# Minibinder mutants against a DUF2442 domain-containing protein

The target was a bacterial DUF2442 domain-containing protein.

Target sequence: MPVFIDVEYLQGWSLFVVLSDGTTGALDLTPWRTQPLFAALDSERRCARVFINRHHQLEWPAGCILSAHEVYHLIKPIDEREAFS

Starting binder sequence: PSKVEIAIELLREYIKIMEETQKIVEARPITEEEKREIKKDIKKMAYTVMDLDVLDPGLEKKFDEVKKKFGNMKEAVKAAIEVFKAWLKALQ

Modelled complex:
Amino acid sequence: MPVFIDVEYLQGWSLFVVLSDGTTGALDLTPWRTQPLFAALDSERRCARVFINRHHQLEWPAGCILSAHEVYHLIKPIDEREAFS
Amino acid sequence: PSKVEIAIELLREYIKIMEETQKIVEARPITEEEKREIKKDIKKMAYTVMDLDVLDPGLEKKFDEVKKKFGNMKEAVKAAIEVFKAWLKALQ
Repeated sequence: MPVFIDVEYLQGWSLFVVLSDGTTGALDLTPWRTQPLFAALDSERRCARVFINRHHQLEWPAGCILSAHEVYHLIKPIDEREAFS
Repeated sequence: PSKVEIAIELLREYIKIMEETQKIVEARPITEEEKREIKKDIKKMAYTVMDLDVLDPGLEKKFDEVKKKFGNMKEAVKAAIEVFKAWLKALQ
């Protein structure tokens, strides 16, 4: 079961993520913007303030959390060069 | 307590943690896993303070200098301490 090991903000509502199995890709968070538990992510600026917590999940300061298994089907494979060039 | 007071207390704690981390990274080579954990900690600390919305944009931008240094963890930790101290000074 792969977990998140790194994350960087791309643009808009998209993140670049690295998983424990070597998967790298883009994750579009737009589907979560309408979820009540994610109401605190009310701007791209707040969305960008993401980090990996001690449980290898995406976490935001407001307390929103996403595990890799919740979103792995949405990750579009790209490598770091494609993401940040 | 106010958001400013919370930020001040967090920054005092974060500076202390980062000064201890600095001793570790300067004392010996660290593993790739240790580098990832330090990066995660620095981002969590900085974003926690930024999310209190007590820093003007010019102060928040100082963290960009830290992000540029994650390829050299000694420099990243040093830069994080400098940024957290600058933020603390601005809020006092």

Every structure and binding effect described here was predicted computationally rather than measured.

## 1. M45F

Met45, in the binder's second helix, had no consistent contact with the target. Replacing it with phenylalanine was predicted to stabilize the complex, and this mutant displaced the starting design as the reference. Phe45 found no lasting partner on the target either, so the contacts did not explain the gain.

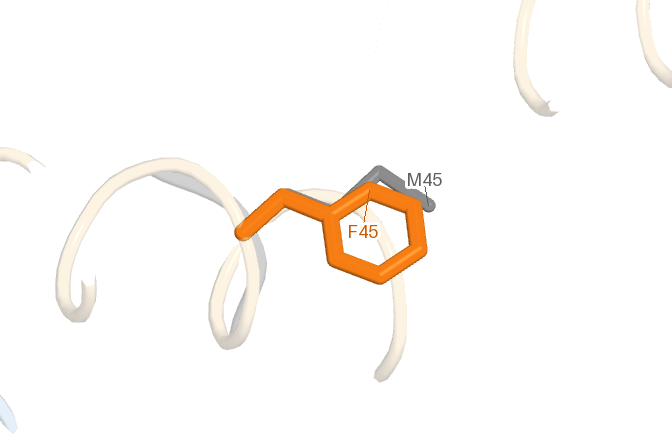
M45F, with the old side chain in gray and the new in orange; target residues, blue in close-ups, are too distant to appear here. Dashes in these pictures mark polar contacts in a single prediction; the text counts only contacts that most of the models share.

## 2. Y47R

Binder Tyr47, also in helix 2, rested against target loop residues Arg49 and Val50. The arginine mutant underperformed badly in silico and was dropped. It could not be placed reliably on the target. A positive charge beside target Arg46 and Arg49 may have been repelled.

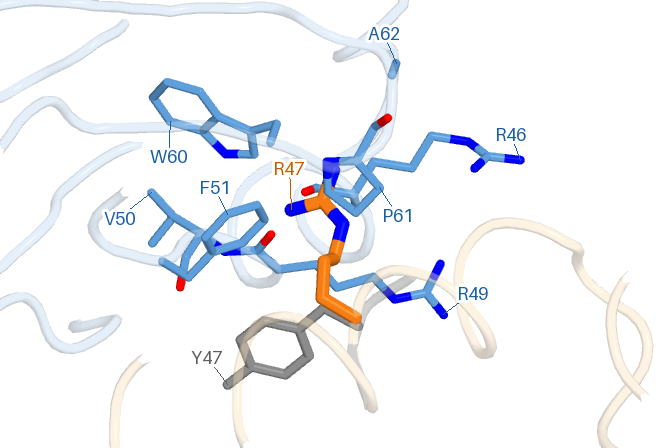
Y47R overlaid on the reference pose, near target Arg46, Arg49, Val50 and Phe51.

## 3. Y47H and G58S

Binder Tyr47, lying against target Arg49 and Val50, became histidine, while Gly58 in helix 3, which had no regular target partner, became serine. The pair was predicted to bind better, and both mutations entered the reference.

His47 stayed against target Arg49 and hydrogen-bonded to the backbone of Arg49 and Val50; Ser58 made no persistent contact. Binder Lys40 gained a hydrogen bond to target His56, and binder Lys43 and Lys67 gained salt bridges to target Asp6 and Glu8, respectively. Bridges from binder Lys39 to target Glu8 and from binder Asp51 to target Arg49 disappeared. A compact polar ring may have suited this loop, but neither mutation could be credited alone.

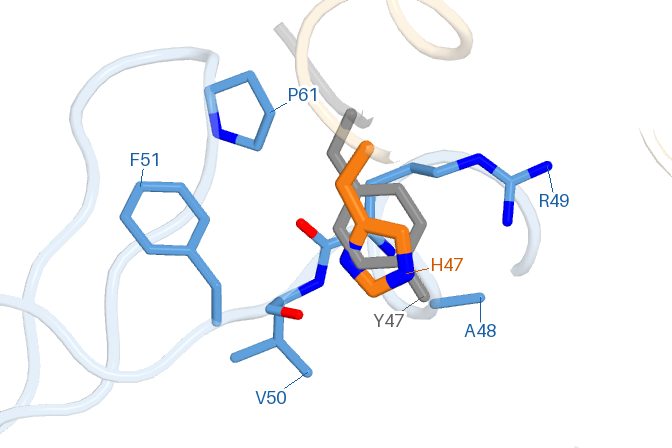
Y47H beside target Ala48, Arg49, Val50, Phe51 and Pro61.

## 4. K43G and D51T

Two helix 2 residues changed together, Lys43 to glycine and Asp51 to threonine. Lys43 had formed salt bridges with target Asp6 and Glu8 and a hydrogen bond to the Val7 backbone. Asp51 had held target Arg46 through a salt bridge and a backbone hydrogen bond, and touched Pro61. The combination was predicted to destabilize the complex severely and was discarded. No dependable binding geometry emerged. Losing charge pairs at separate sites was a plausible cause, and glycine may also have loosened the helix.

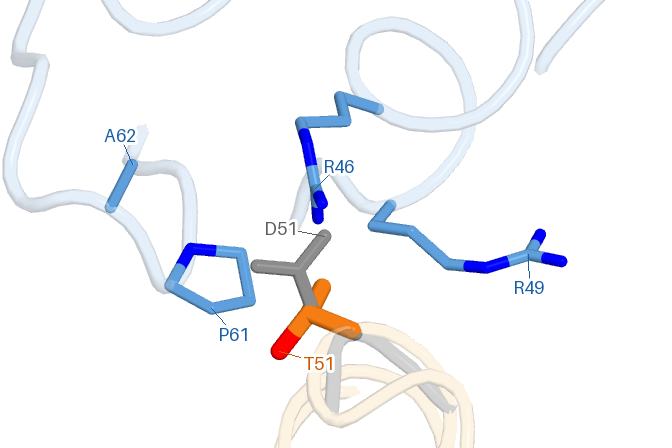
D51T superimposed on the reference pose, with target Arg46, Arg49, Pro61 and Ala62.

## 5. D51A

Binder Asp51, the partner of target Arg46 and Pro61, was shortened to alanine. Predicted binding was far worse, so the reference stood. Ala51 still touched target Pro61 but had no bonds to Arg46. This suggested that a polar link to that arginine mattered, and that a methyl group against the proline could not replace it.

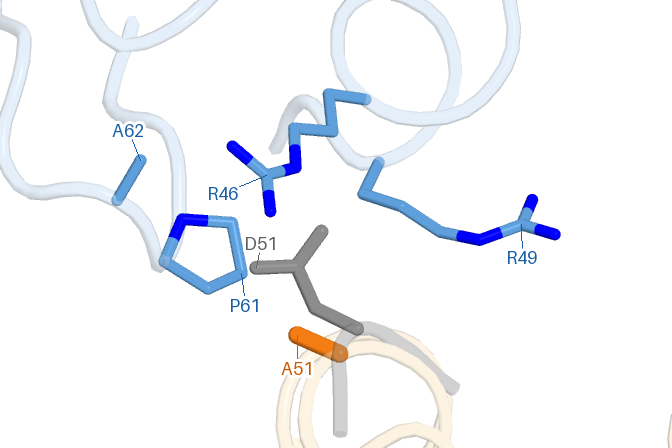
D51A with target Arg46, Arg49, Pro61 and Ala62.

## 6. K40Q

Lys40 in binder helix 2 leaned on target Ile52 and hydrogen-bonded to His56. With glutamine there, the mutant outperformed the reference in silico and took its place.

Gln40 kept the packing against target Ile52 and exchanged the His56 bond for hydrogen bonds to Asp6 and the Ile52 backbone. Binder Arg36 settled against target Ile5, while binder Lys67 lost its bridge to target Glu8. An amide can both donate and accept hydrogen bonds, which probably helped it link these target strand residues.

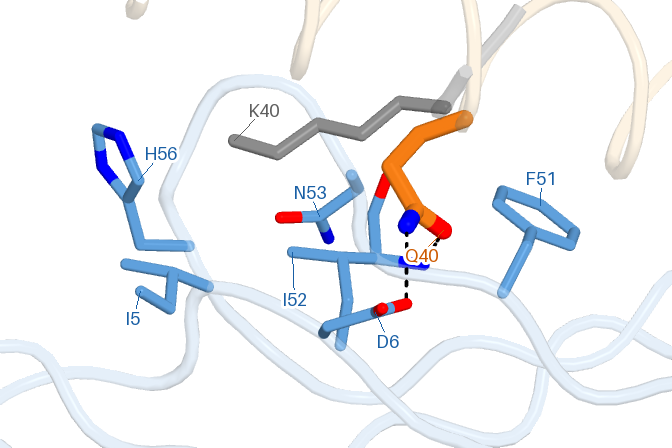
K40Q among target Ile5, Asp6, Ile52 and His56.

## 7. K44I

Binder Lys44, in helix 2, lay against target Phe51. Isoleucine was predicted to destabilize the complex greatly and was not retained. Ile44 touched the same ring, so the contacts left the drop unexplained. Possibly a stiff, branched side chain fitted less well than the long, flexible lysine.

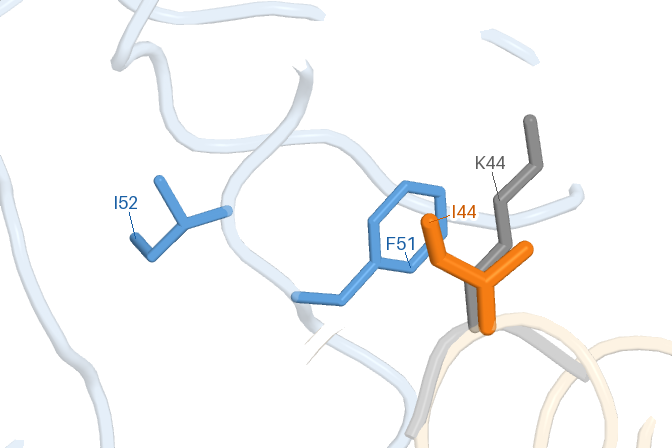
K44I next to target Phe51 and Ile52.

## 8. Q40M and M50E

Methionine replaced binder Gln40, which bonded to target Asp6 and Ile52, and glutamate replaced Met50, a helix 2 residue resting on target Arg49. This mutant was predicted to bind worse and was set aside.

Met40 retained only the packing against target Ile52. Glu50 stayed against target Arg49 and added a hydrogen bond through its own backbone, but no salt bridge. Binder Arg36 left target Ile5, and binder Lys67 regained target Glu8. The missing amide bonds were a likely cost, although the two mutations were not separated here.

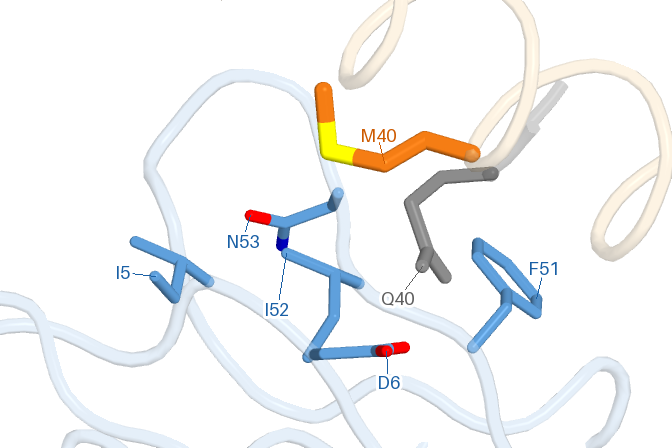
Q40M near target Ile5, Asp6, Phe51 and Ile52.

## 9. E60K

Glu60 in binder helix 3 formed salt bridges with target Arg45 and Arg49. Reversing its charge with lysine left predicted binding about the same, and the reference was kept. Lys60 sat close to both positive arginines, and target Arg46 lost its bond to the binder's Asp51 backbone and its bridge to binder Asp53. The Glu60 bridges apparently contributed little, perhaps because water screened these charges.

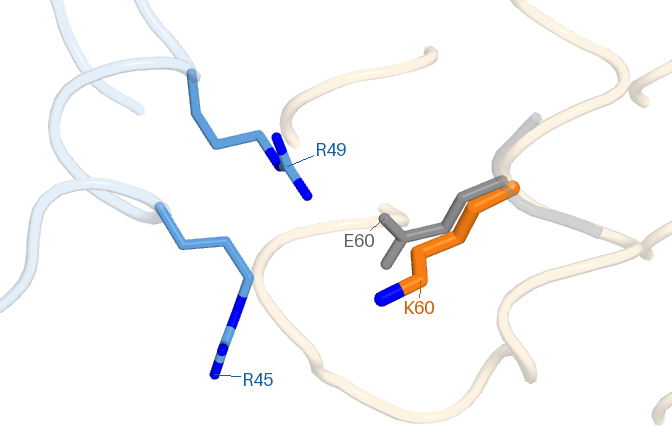
E60K facing target Arg45 and Arg49.

## 10. E37R and D53L

Binder Glu37 in helix 2, which only grazed target Arg54, became arginine. Binder loop residue Asp53, paired with target Arg45 and Arg46, became leucine. In silico the mutant ran level with the reference and was not adopted.

Arg37 hydrogen-bonded to the backbone of target Ile52 and Asn53 and lay against the like-charged Arg54. Leu53 merely brushed target Arg45, and the binder's Asp51 backbone lost its bond to target Arg46. Gains and losses may have cancelled, or both mutations may have mattered little.

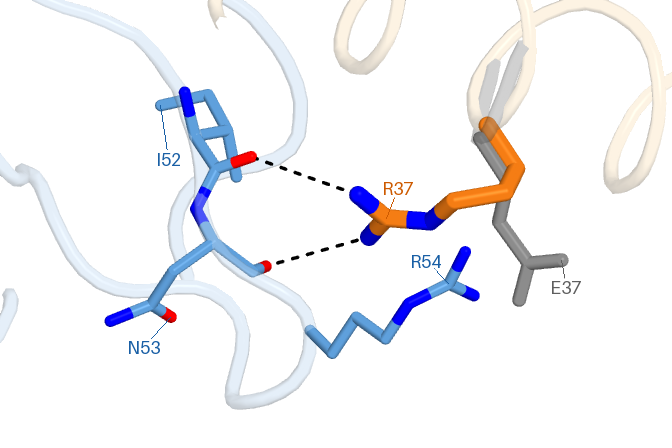
E37R alongside target Ile52, Asn53 and Arg54.

## 11. E60F

Phenylalanine replaced binder Glu60, the partner of target Arg45 and Arg49. The predicted stability of the complex hardly moved, and Glu60 stayed. Phe60 made only glancing contact with target Arg49, again suggesting that the salt bridges at this position were dispensable.

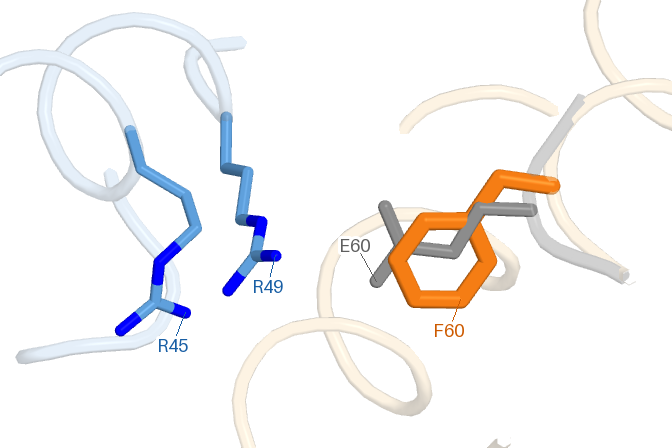
E60F with target Arg45 and Arg49.

## 12. Q40L

Binder Gln40, hydrogen-bonded to target Asp6 and the Ile52 backbone, was changed to leucine. The mutant underperformed in silico, leaving the reference in place. Leu40 touched target Ile52 but made neither bond, while binder Lys67 recovered its bridge to target Glu8. As a single mutation, this supported the inference that position 40 benefited from glutamine's polar tip beyond packing alone.

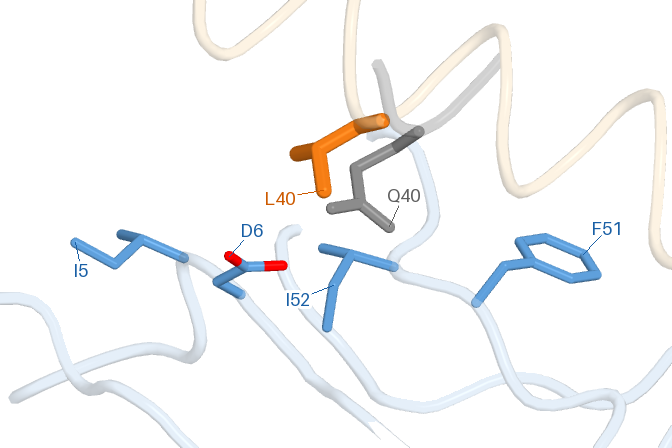
Q40L beside target Ile5, Asp6, Phe51 and Ile52.

## 13. D51E

Binder Asp51, which engaged target Arg46 and Pro61, was lengthened to glutamate. The mutant was predicted to bind about as well as the reference and was not carried forward.

Glu51 formed salt bridges with target Arg46 and Arg49 and packed against both, as well as Pro61. Binder Asp53 shifted a bridge from target Arg46 to Arg49, binder His47 reached target Pro61, and the binder's Met50 backbone bonded to target Arg49. Keeping a polar hold on Arg46 probably made the longer side chain acceptable.

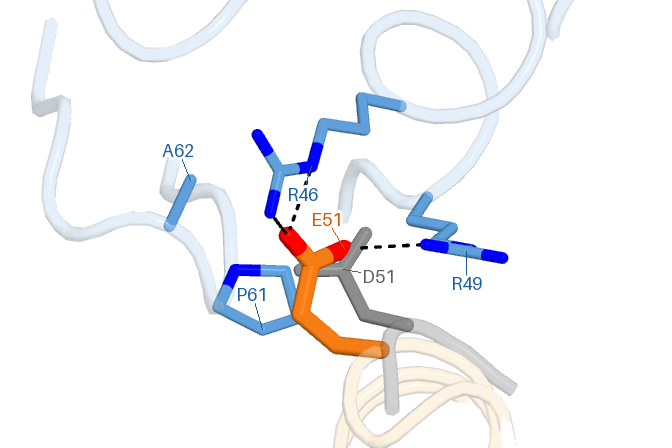
D51E among target Arg46, Arg49, Pro61 and Ala62.

## 14. D51N

Asparagine removed the charge with which binder Asp51 paired with target Arg46. No appreciable change in binding was predicted, and the reference kept aspartate. Asn51 hydrogen-bonded to target Arg46 through both side chain and backbone, and rested against Arg46 and Pro61. Taken with the alanine and glutamate results, this implied that the position needed a polar interaction with Arg46 but could do without a formal charge.

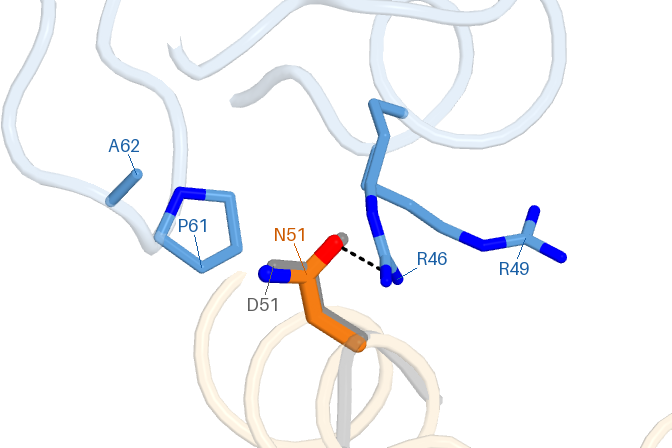
D51N near target Arg46, Arg49, Pro61 and Ala62.

## 15. R36Y

Arg36 in binder helix 2 sat against target strand residue Ile5. Tyrosine was predicted to destabilize the complex and was rejected. Tyr36 kept the contact with target Ile5 and added packing and a hydrogen bond to His56, so the contacts did not account for the decline. One possibility was that arginine's charge had been useful near the acidic part of the target strand.

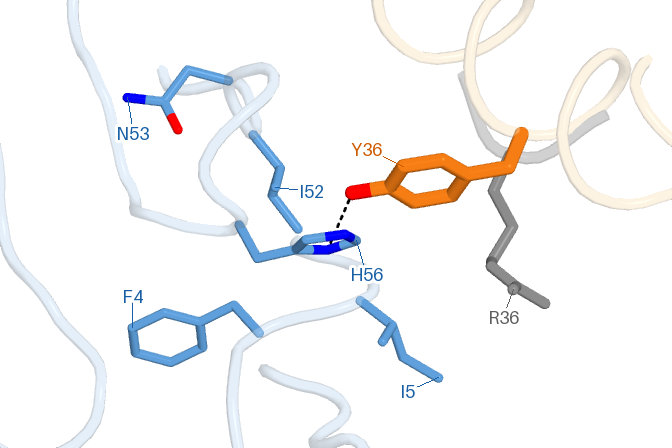
R36Y with target Phe4, Ile5, Ile52 and His56.

## 16. D53E

Binder Asp53, bridging from its loop to target Arg45 and Arg46, became glutamate. Computed binding was essentially unchanged, as was the reference. Glu53 paired with target Arg45 and Arg49, and the bond from the binder's Asp51 backbone to target Arg46 was lost. The flexible arginines seemed able to accommodate either acid.

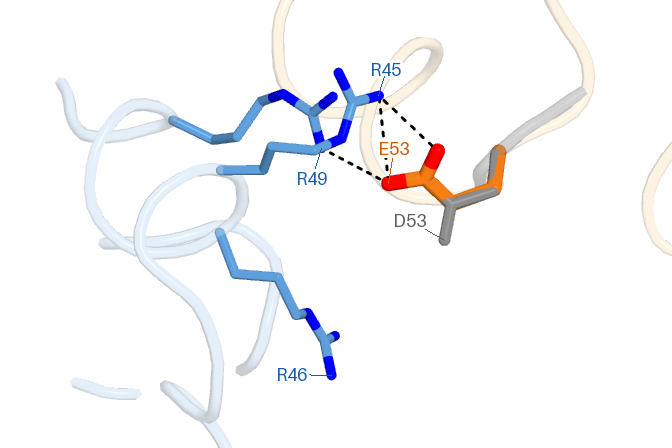
D53E facing target Arg45, Arg46 and Arg49.

## 17. F45H and H47Y

Binder Phe45, without a consistent target contact, became histidine. Binder His47, bonded to the backbone of target Arg49 and Val50, reverted to tyrosine. Together they roughly matched the reference in silico, and neither was kept.

His45 found no steady partner, and Tyr47 lay against target Arg49 and Val50 without the backbone bonds. Binder Asp51 and Asp53 gained bridges to target Arg49, while binder Lys43 lost target Glu8 and touched Phe51. These shifts may have compensated, but the result cautioned against treating the His47 bonds as essential.

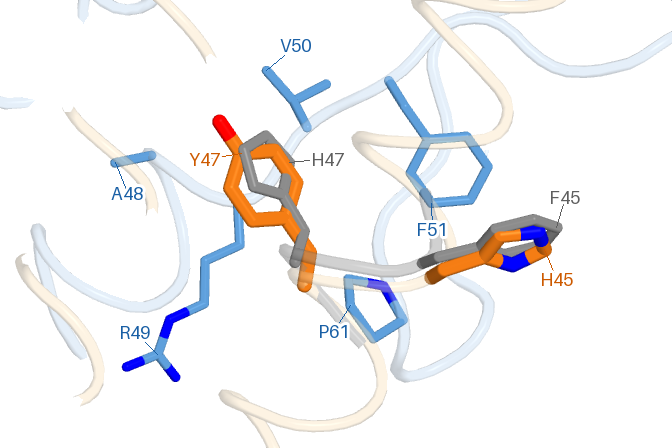
H47Y and F45H, with target Arg49, Val50, Phe51 and Pro61.

## 18. T48I and E60Q

Isoleucine replaced Thr48 in binder helix 2, which scarcely reached target Pro61, and glutamine replaced binder Glu60, paired with target Arg45 and Arg49. The predicted effect was neutral, so the reference remained. Ile48 packed against target Pro61, and Gln60 traded the salt bridges for a hydrogen bond to target Arg49. Since position 60 had tolerated larger changes, the added packing probably offered little.

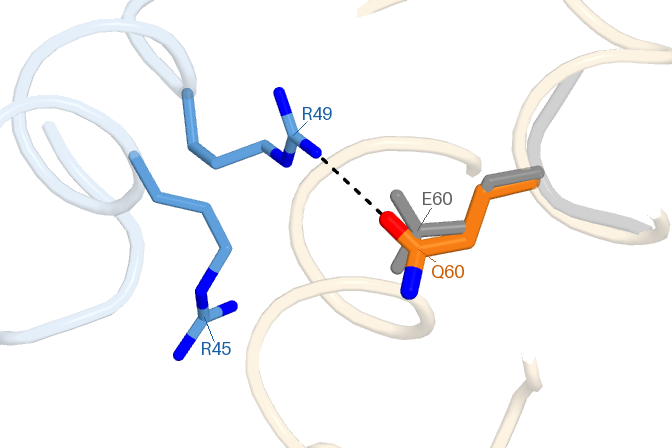
E60Q beside target Arg45 and Arg49.

## 19. K43V and K44M

Binder Lys43, which held target Asp6, Glu8 and the Val7 backbone, became valine, and binder Lys44, against target Phe51, became methionine. Worse binding was predicted, and the mutant was dropped. Both new side chains touched target Phe51, but the polar bonds of Lys43 were gone and binder Arg36 had left target Ile5. Hydrophobic packing apparently did not make up for those losses, though either mutation could have contributed.

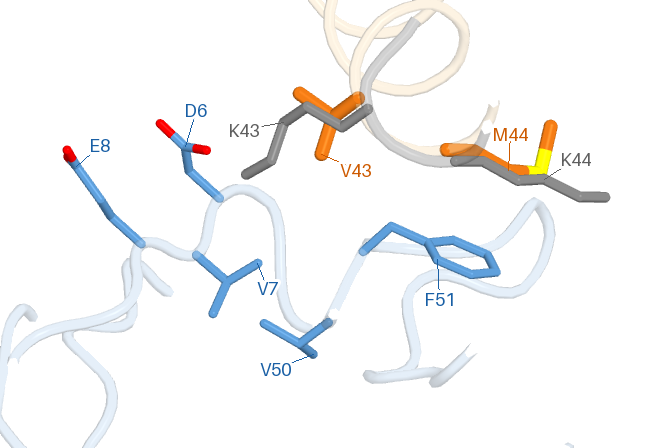
K43V and K44M near target Asp6, Val7, Glu8 and Phe51.

## Final design and target preferences

The best design was mutant 6, carrying K40Q, M45F, Y47H and G58S. It was predicted to bind far better than the start, with a confidently modelled interface.

Final binder sequence: PSKVEIAIELLREYIKIMEETQKIVEARPITEEEKREIKQDIKKFAHTVMDLDVLDPSLEKKFDEVKKKFGNMKEAVKAAIEVFKAWLKALQ

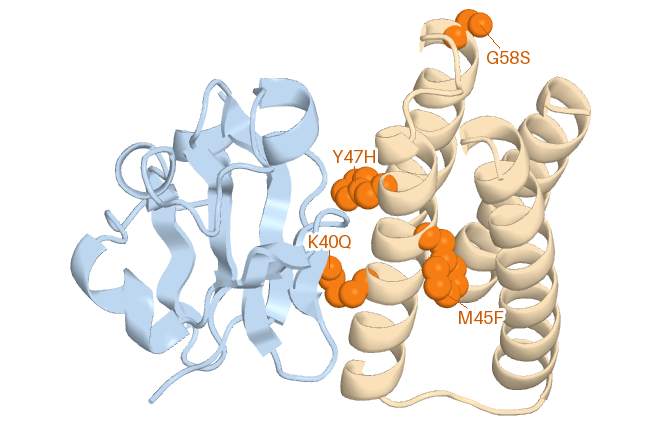
The final complex, with the target in pale blue, the binder in pale orange and the side chains that differ from the start as orange spheres.

The predictions favored an interface carried by binder helix 2, spanning the target's acidic strand and its arginine cluster. Toward target Asp6, Glu8 and Ile52, they favored a hydrogen-bonding glutamine at binder position 40 and lysine at 43, although Lys43 was only changed in double mutants. Binder Arg36 was preferred to tyrosine against target Ile5, and binder Lys44 to isoleucine against target Phe51.

Toward the arginines, the predictions favored histidine or tyrosine at binder position 47, against target Arg49 and Val50, and aspartate, glutamate or asparagine at 51 to engage target Arg46. Binder positions 53 and 60 were tolerant despite their salt bridges, while Phe45 improved on methionine without a steady target contact.

The binder substitutions to avoid, by these predictions, were arginine at 47, alanine at 51, isoleucine at 44, tyrosine at 36 and hydrophobic replacements for Gln40, along with combinations that removed Lys43.